# Side-chain substitutions in a nanobody against 30S ribosomal protein S2

The starting design was a 125-residue nanobody (VHH), modeled with its CDR2 and CDR3 loops against 30S ribosomal protein S2, or possibly one domain of it.

Target sequence: MEAKFNRGDIVRILSNEVQPQYVGKIGRISKVYPSYSEKLGNSFVYRVNVGGKLLQGVACERDIELTNK

Starting design: DVQLVESGGGLVNPGGSLRLSCAASGRTLSTHPVGWFRQAPGKEREFVVAIYGDIIILDAVSLEGRFTISRDNAKNTVYLQINSLRPEDTAVYYCASTKNKYSSGFFEVSEFDYWGQGTLVTVSS

Co-folded model of the target and the binder:
Amino acid sequence: MEAKFNRGDIVRILSNEVQPQYVGKIGRISKVYPSYSEKLGNSFVYRVNVGGKLLQGVACERDIELTNK
Amino acid sequence: DVQLVESGGGLVNPGGSLRLSCAASGRTLSTHPVGWFRQAPGKEREFVVAIYGDIIILDAVSLEGRFTISRDNAKNTVYLQINSLRPEDTAVYYCASTKNKYSSGFFEVSEFDYWGQGTLVTVSS
């Protein structure tokens, strides 16, 4: 199973309940982890860096989208 | 005052299984990230697996399927089931948790605030 996003990808943050001030911002994937939950099954979670700051926690696939910027 | 106590380590043959326990006091484990780390002789402490809410986070694909983390909220305890044990799994295993509910640090030693004393797992060769 392959991750939808890779380290280094430029993404836009679609949602973040913990740090909502980052919604709409552009970040970079700094790390990708395999994950499991009963709701989502096997998947991946992501650490995201915005402007040199690593955002708290991890992003799920639905929390981010790939961008060309 | 948060305390974590690991147990369940021991000597096992290759291919065997162990279940490690991490019992907590001074904190409800289900509200914070809990990770398992291990330190083999002569190596640095390394991340194995973590649980955060309903999400399990894994270190690497090579460990997938052999290591299963679970949580018993009634006992305030997190378990690590290790199957198909190999000699290279020999290490002291530590459980750890964080000070903040959603702070970063699931995956690096420096980002965890509370640590148990460790439990030794030895896999004979």

Residues are numbered sequentially along each chain, not by an antibody scheme. Nothing was tested at the bench: all structures and effects on binding were computed.

CDR2 lay along a target strand. Its Ile56 and Leu58 touched the target's Tyr36 and Pro34, respectively, and formed backbone-to-backbone hydrogen bonds with them, while Ile57 rested on the target's Tyr33. In CDR3, Tyr102 met the target's Val18 and Gln56, Phe106 its Gly57 and Val58, and Phe107 its Tyr33.

Each trial altered the best design so far, called the incumbent. Substitutions always refer to binder residues.

## Trial 1

The predicted effect of Pro33→Val + Leu58→Pro was that binding weakened, and the incumbent stayed. The variant could not be placed reliably. Pro33, in CDR1, had made no lasting contact, but Leu58 had paired with the backbone of the target's Pro34. Proline lacks an amide hydrogen and fits strands poorly, so it may have disrupted that pairing.

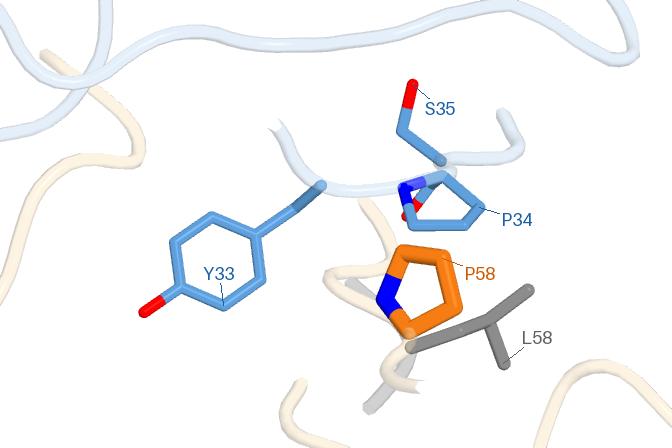
Leu58→Pro is overlaid on the earlier pose near target Tyr33, Pro34 and Ser35, with the old side chain gray, the new orange and target residues blue. The close-ups each come from a single predicted structure, whose polar contacts are dashed; only those that persist from model to model count as bonds in the text.

## Trial 2

With Ile57→Thr + Ser104→Asp in place, predicted binding was weaker than the incumbent's. The pose became uncertain and the pair was dropped. Threonine made a hydrophobic partner of the target's Tyr33 more polar, while aspartate added charge at a CDR3 position that had only grazed the target's Arg47. Either could have been responsible.

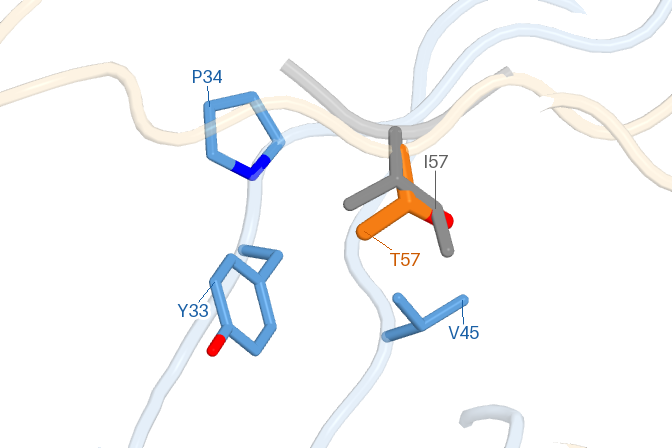
Ile57→Thr is shown with target Tyr33, Pro34 and Val45.

## Trial 3

Modeling suggested that Tyr102→Phe + Gly105→Trp loosened binding, so neither was kept. No dependable pose emerged. Phenylalanine preserved the ring that had met the target's Val18 and Gln56, whereas tryptophan added great bulk where glycine had brushed the target's Arg47. Crowding was a plausible but untested cause.

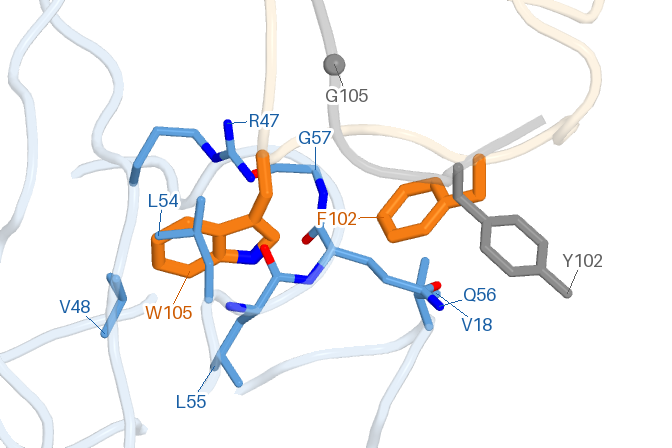
Gly105→Trp + Tyr102→Phe are overlaid on the earlier pose near target Val18, Arg47, Gln56 and Gly57.

## Trial 4

The binder carrying Ile57→Ala + Asn100→Gly + Tyr102→Arg was predicted to underperform the incumbent and was discarded. Its placement was unresolved. Alanine offered less surface to the target's Tyr33, and arginine put a charge where tyrosine had met the target's nonpolar Val18. Asn100 had lacked a stable contact, though glycine could have made CDR3 more flexible.

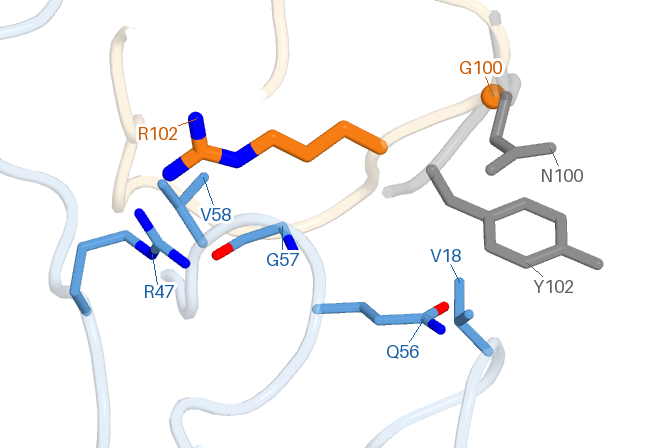
Tyr102→Arg + Asn100→Gly are overlaid on the earlier pose near target Val18, Arg47 and Gln56.

## Trial 5

Relative to the incumbent, Leu58→Tyr + Phe107→Ile strengthened the computed association, and both were carried forward. Tyr58 kept leucine's backbone bond and side-chain contact with the target's Pro34; aromatic rings often stack well on proline. Ile107 reached the target's Arg47 and Val58 as well as Tyr33.

The pose also shifted. Binder Ser103 and Ser104 gained hydrogen bonds to the target's Glu17, while Tyr102 left the target's Gln56 and Phe106 left its Val58. Neither substitution could be credited alone.

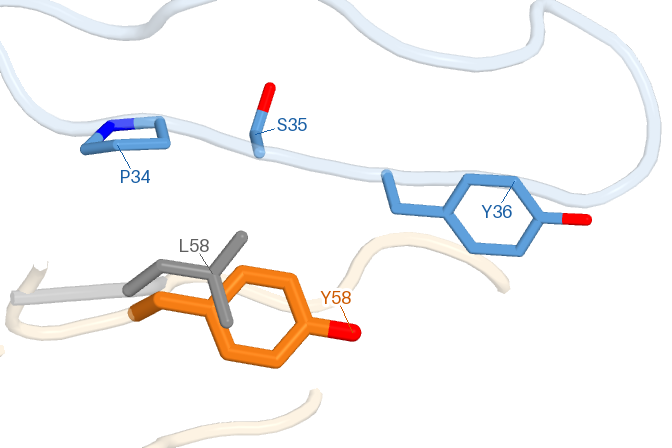
Leu58→Tyr is shown with target Pro34, Ser35 and Tyr36.

## Trial 6

For Tyr52→Trp, predicted binding was lower, and tyrosine was retained. This CDR2 residue had lightly touched the target's Val45, Val58 and Cys60. Tryptophan found no stable contact, and the bonds from binder Ser103 and Ser104 to the target's Glu17 disappeared. The larger ring may have displaced CDR3.

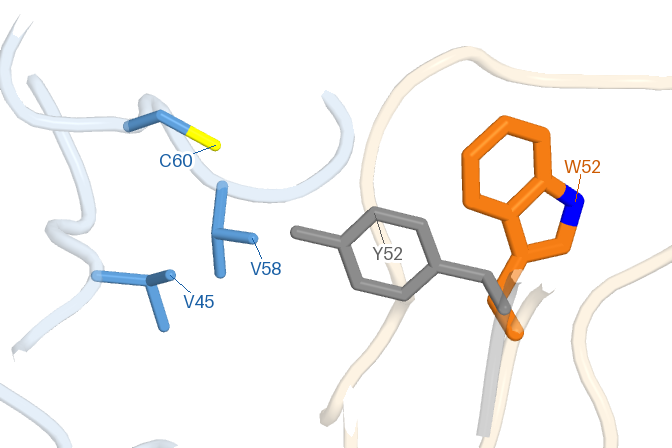
Tyr52→Trp is shown with target Val45, Val58 and Cys60.

## Trial 7

The expected effect of Tyr58→Gln + Tyr102→Leu + Ser104→Phe was that binding became much weaker, and the set was rejected. The model gave no trustworthy arrangement. The substitutions removed the ring against the target's Pro34, shrank the side chain against its Glu17 and Val18, and added bulk where serine's backbone had bonded to Glu17. Their effects could not be separated.

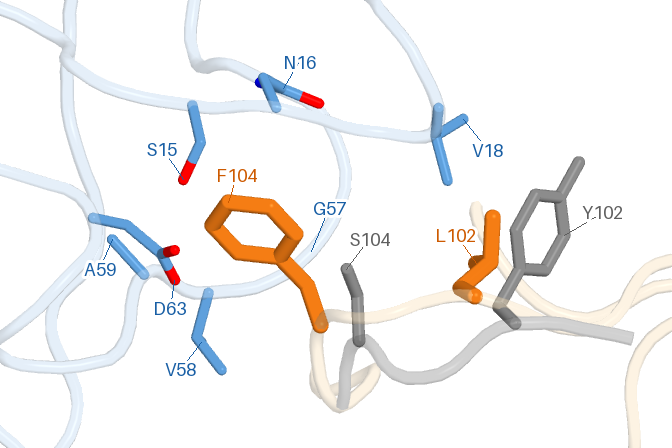
Ser104→Phe + Tyr102→Leu are shown with target residues including Val18, Gly57 and Val58.

## Trial 8

With Ile57→Val in place, predicted binding was stronger, and this variant became the incumbent. Valine, one carbon smaller, touched the target's Tyr33 and Val45 just as isoleucine had. The contacts did not explain the gain, although a compact, branched, nonpolar residue may simply have fitted more easily.

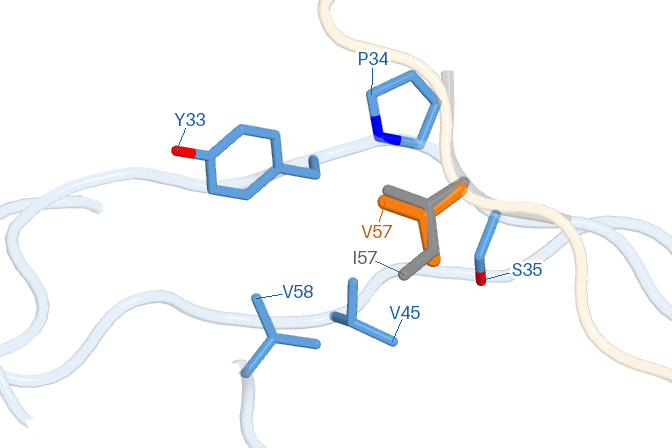
Ile57→Val is shown with target residues including Tyr33, Val45 and Val58.

## Trial 9

Modeling suggested that Asp54→Pro + Tyr102→Met greatly loosened binding, and the incumbent stood. Like aspartate, Pro54 in CDR2 only skimmed the target's Tyr36, Ser37 and Glu38. Met102 failed to hold tyrosine's contacts with the target's Glu17 and Val18. Binder Ile56 gained contact with the target's Tyr36, but Ser103 lost its backbone bond to the target's Glu17, and Phe106 left the target's Val18. A slacker CDR3 grip or a proline-distorted CDR2 could account for the decline.

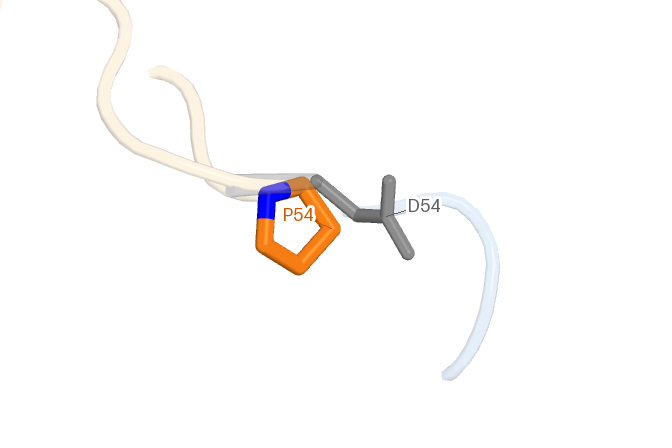
Asp54→Pro is shown, with no target residue near enough to draw.

## Trial 10

The binder carrying Gly105→Val + Ile107→Val + Glu108→Asp was predicted to outperform the incumbent and replaced it. Val105 kept the backbone pairing with the target's Val58, and Val107 still met its Tyr33, Arg47 and Val58. The shorter Asp108 preserved the salt bridge to the target's Arg47 but gave up packing against it.

Binder Ser104 gained a hydrogen bond to the backbone of the target's Val58, while Ser103's backbone bond to the target's Glu17 and Phe106's contact with its Val18 were lost. Replacing glycine may have steadied CDR3, but no substitution was isolated.

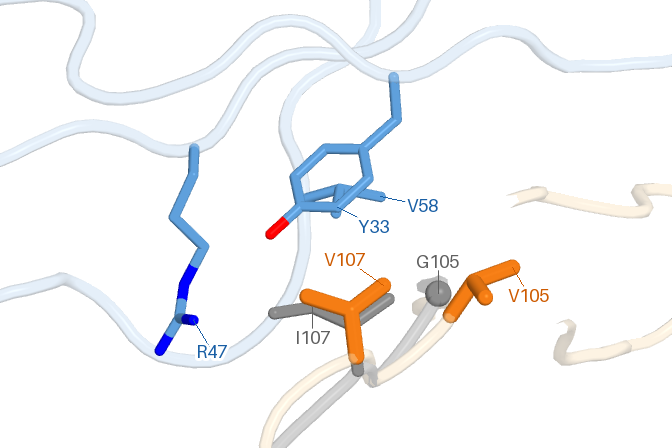
Ile107→Val + Gly105→Val are shown with target Tyr33, Arg47 and Val58.

## Trial 11

Relative to the incumbent, Thr28→Ser + Ser104→Thr + Asp113→Ala left the computed association about the same, and none was adopted. Positions 28 (CDR1) and 113 (CDR3) had no lasting contact before or after. Thr104 kept the bond to the backbone of the target's Val58 and also touched its Gly57. Binder Ser103 and Phe106 settled against the target's Glu17 and Val18, respectively, without evident benefit.

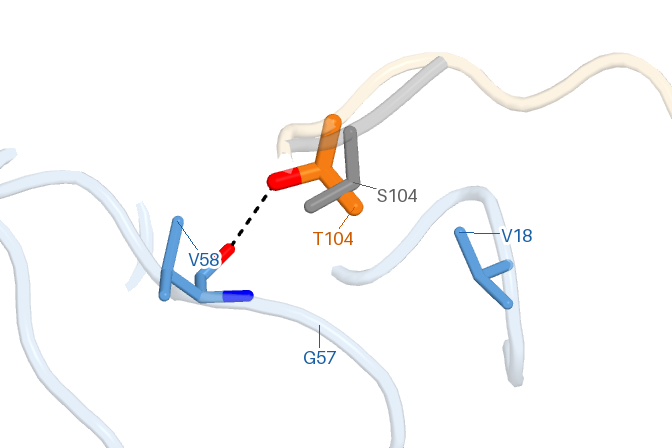
Ser104→Thr is shown with target Val18, Gly57 and Val58.

## Trial 12

For Ile56→Met + Tyr58→Leu + Tyr102→Leu, predicted binding was far lower, and the set was dropped. Met56 kept its backbone bond to the target's Tyr36 and added packing there. Leu102 still touched the target's Val18, and Ser103 gained contact with the target's Glu17. Leu58 retained the backbone bond to the target's Pro34 but no longer lay against it, making the missing ring a suspect.

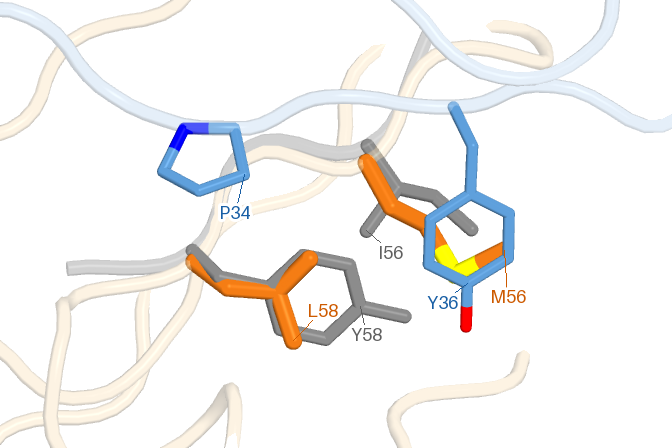
Ile56→Met + Tyr58→Leu are shown with target Pro34 and Tyr36.

## Trial 13

The computed effect of Tyr58→Ser + Ser103→Tyr was that binding weakened sharply, so the incumbent remained. Ser58 kept only the backbone bond to the target's Pro34, and the binder's framework Val61 also lost contact with that proline. Tyr103 leaned on the target's Glu17 where serine had hydrogen-bonded to it. Both the uncovered proline and the lost bond may have mattered.

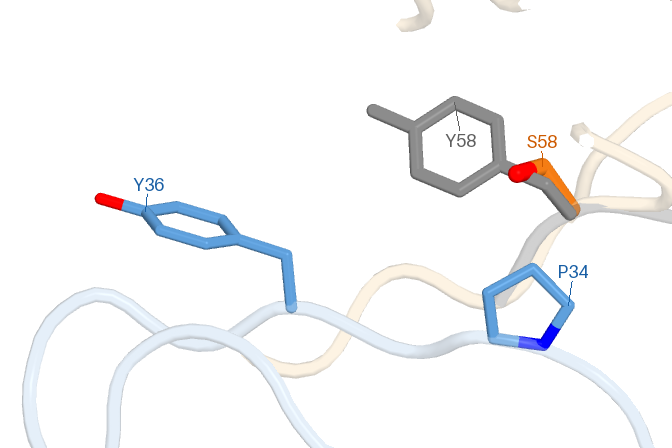
Tyr58→Ser is shown with target Pro34 and Tyr36.

## Trial 14

With Tyr102→Ile in place, predicted binding was about the same as the incumbent's, and tyrosine stayed. Isoleucine maintained the contact with the target's Val18. The ring and hydroxyl thus appeared dispensable in this design, a caution against blaming position 102 alone for earlier losses.

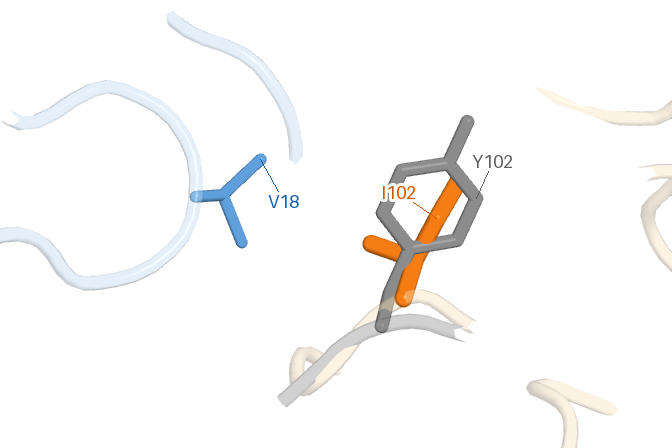
Tyr102→Ile is shown with target Val18.

## Trial 15

Modeling suggested that Ser104→Thr alone left binding essentially unchanged, and it was not adopted. Both residues carry a hydroxyl, and both bonded to the backbone of the target's Val58. The extra methyl group seemed tolerated but unhelpful, consistent with trial 11.

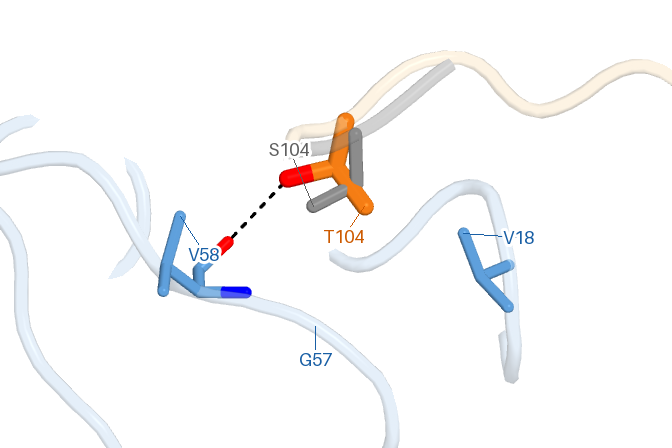
Ser104→Thr is shown on its own with target Val18, Gly57 and Val58.

## Trial 16

The binder carrying Tyr58→Val + Val107→Ala + Glu111→Gln was predicted to fall far short of the incumbent and was discarded. It could not be positioned with confidence. Tyr58 had covered the target's Pro34, and Val107 had met its Tyr33, Arg47 and Val58. Glu111, in CDR3, had bonded to the backbone of the target's Gly57 and formed a salt bridge with its Arg47, which neutral glutamine cannot do. Several anchors were probably compromised together.

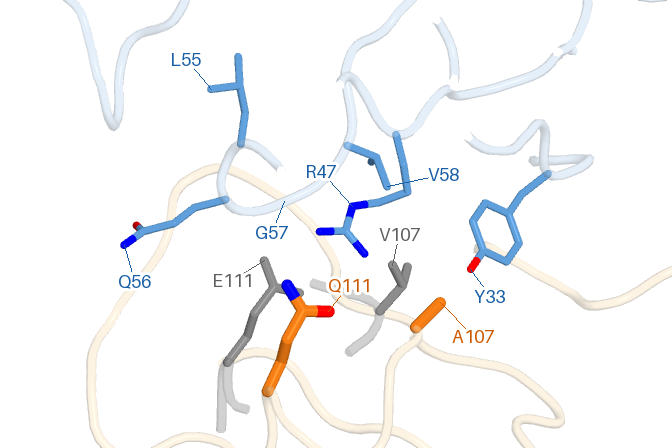
Glu111→Gln + Val107→Ala are shown with target residues including Tyr33, Arg47, Gly57 and Val58.

## Trial 17

Relative to the incumbent, Val57→Ile + Thr98→Val + Tyr102→Gly greatly weakened the computed association, and none was kept. Ile57 still touched the target's Tyr33 and Val45 but reversed the favorable substitution of trial 8. Position 98, in CDR3, had no stable contact either way. Gly102, lacking a side chain, lost the target's Val18, which plausibly added to the cost.

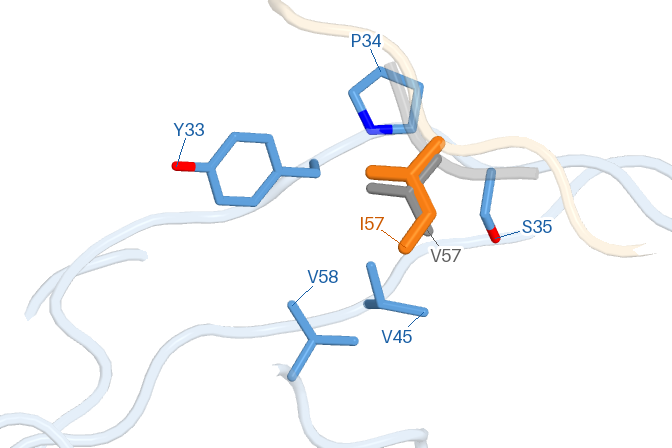
Val57→Ile is shown with target residues including Tyr33, Val45 and Val58.

## Trial 18

For Val107→Ala, predicted binding was lower, and valine was retained. Alanine touched the target's Tyr33 but no longer reached its Arg47 or Val58, and binder Asp108 lost its salt bridge to that arginine. New contacts from Phe106 to the target's Val18 and from Glu111 to its Gln56 did not compensate. Valine apparently both filled this space and supported the neighboring charge pair.

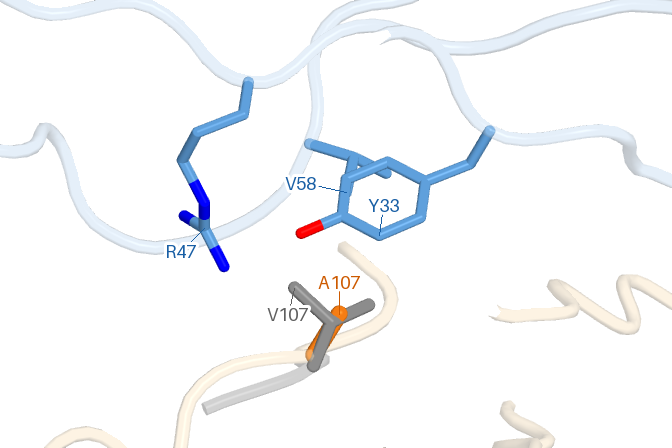
Val107→Ala is shown with target Tyr33, Arg47 and Val58.

## The resulting design and what the target wants

The best design came from trial 10 and differed from the start by Ile57→Val + Leu58→Tyr + Gly105→Val + Phe107→Val + Glu108→Asp. Its predicted binding was far stronger than the starting design's, and its interface was modeled with confidence.

Final design: DVQLVESGGGLVNPGGSLRLSCAASGRTLSTHPVGWFRQAPGKEREFVVAIYGDIIVYDAVSLEGRFTISRDNAKNTVYLQINSLRPEDTAVYYCASTKNKYSSVFVDVSEFDYWGQGTLVTVSS

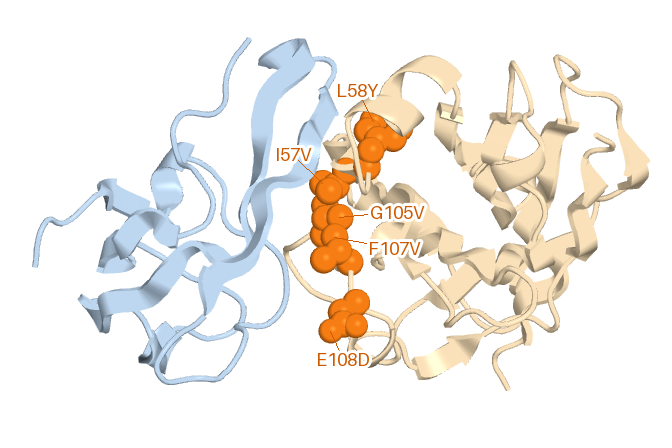
The whole final complex is shown with the target pale blue, the binder pale orange and side chains that differ from the start as orange spheres.

In CDR2, the predictions favored backbone pairing from binder positions 56 and 58 to the target's Tyr36 and Pro34, with a compact valine at 57 against its Tyr33 and Val45. Tyrosine seemed best at 58: every variant replacing it fared far worse, though each carried other substitutions. Around this strand, framework Phe47 and Val61 met the target's Tyr33 and Pro34, respectively, and binder Asp59 formed a salt bridge with the target's Lys31.

In CDR3, the predictions favored tyrosine or isoleucine at 102 against the target's Val18, and serine at 103 bonding to its Glu17. A small hydroxyl residue at 104 and the backbone of Val105 engaged the backbone of the target's Val58, while Phe106 rested on its Gly57. Position 107 suited a medium, branched, nonpolar residue among the target's Tyr33, Arg47 and Val58, with acidic residues at 108 and 111 pairing with that arginine.

The clearest substitutions to avoid, each unfavorable alone in the predictions, were tryptophan at 52 and alanine at 107. Proline in CDR2, bulky aromatics at 103 to 105 and glycine at 102 also accompanied weaker predicted binding, but only in combination with other substitutions.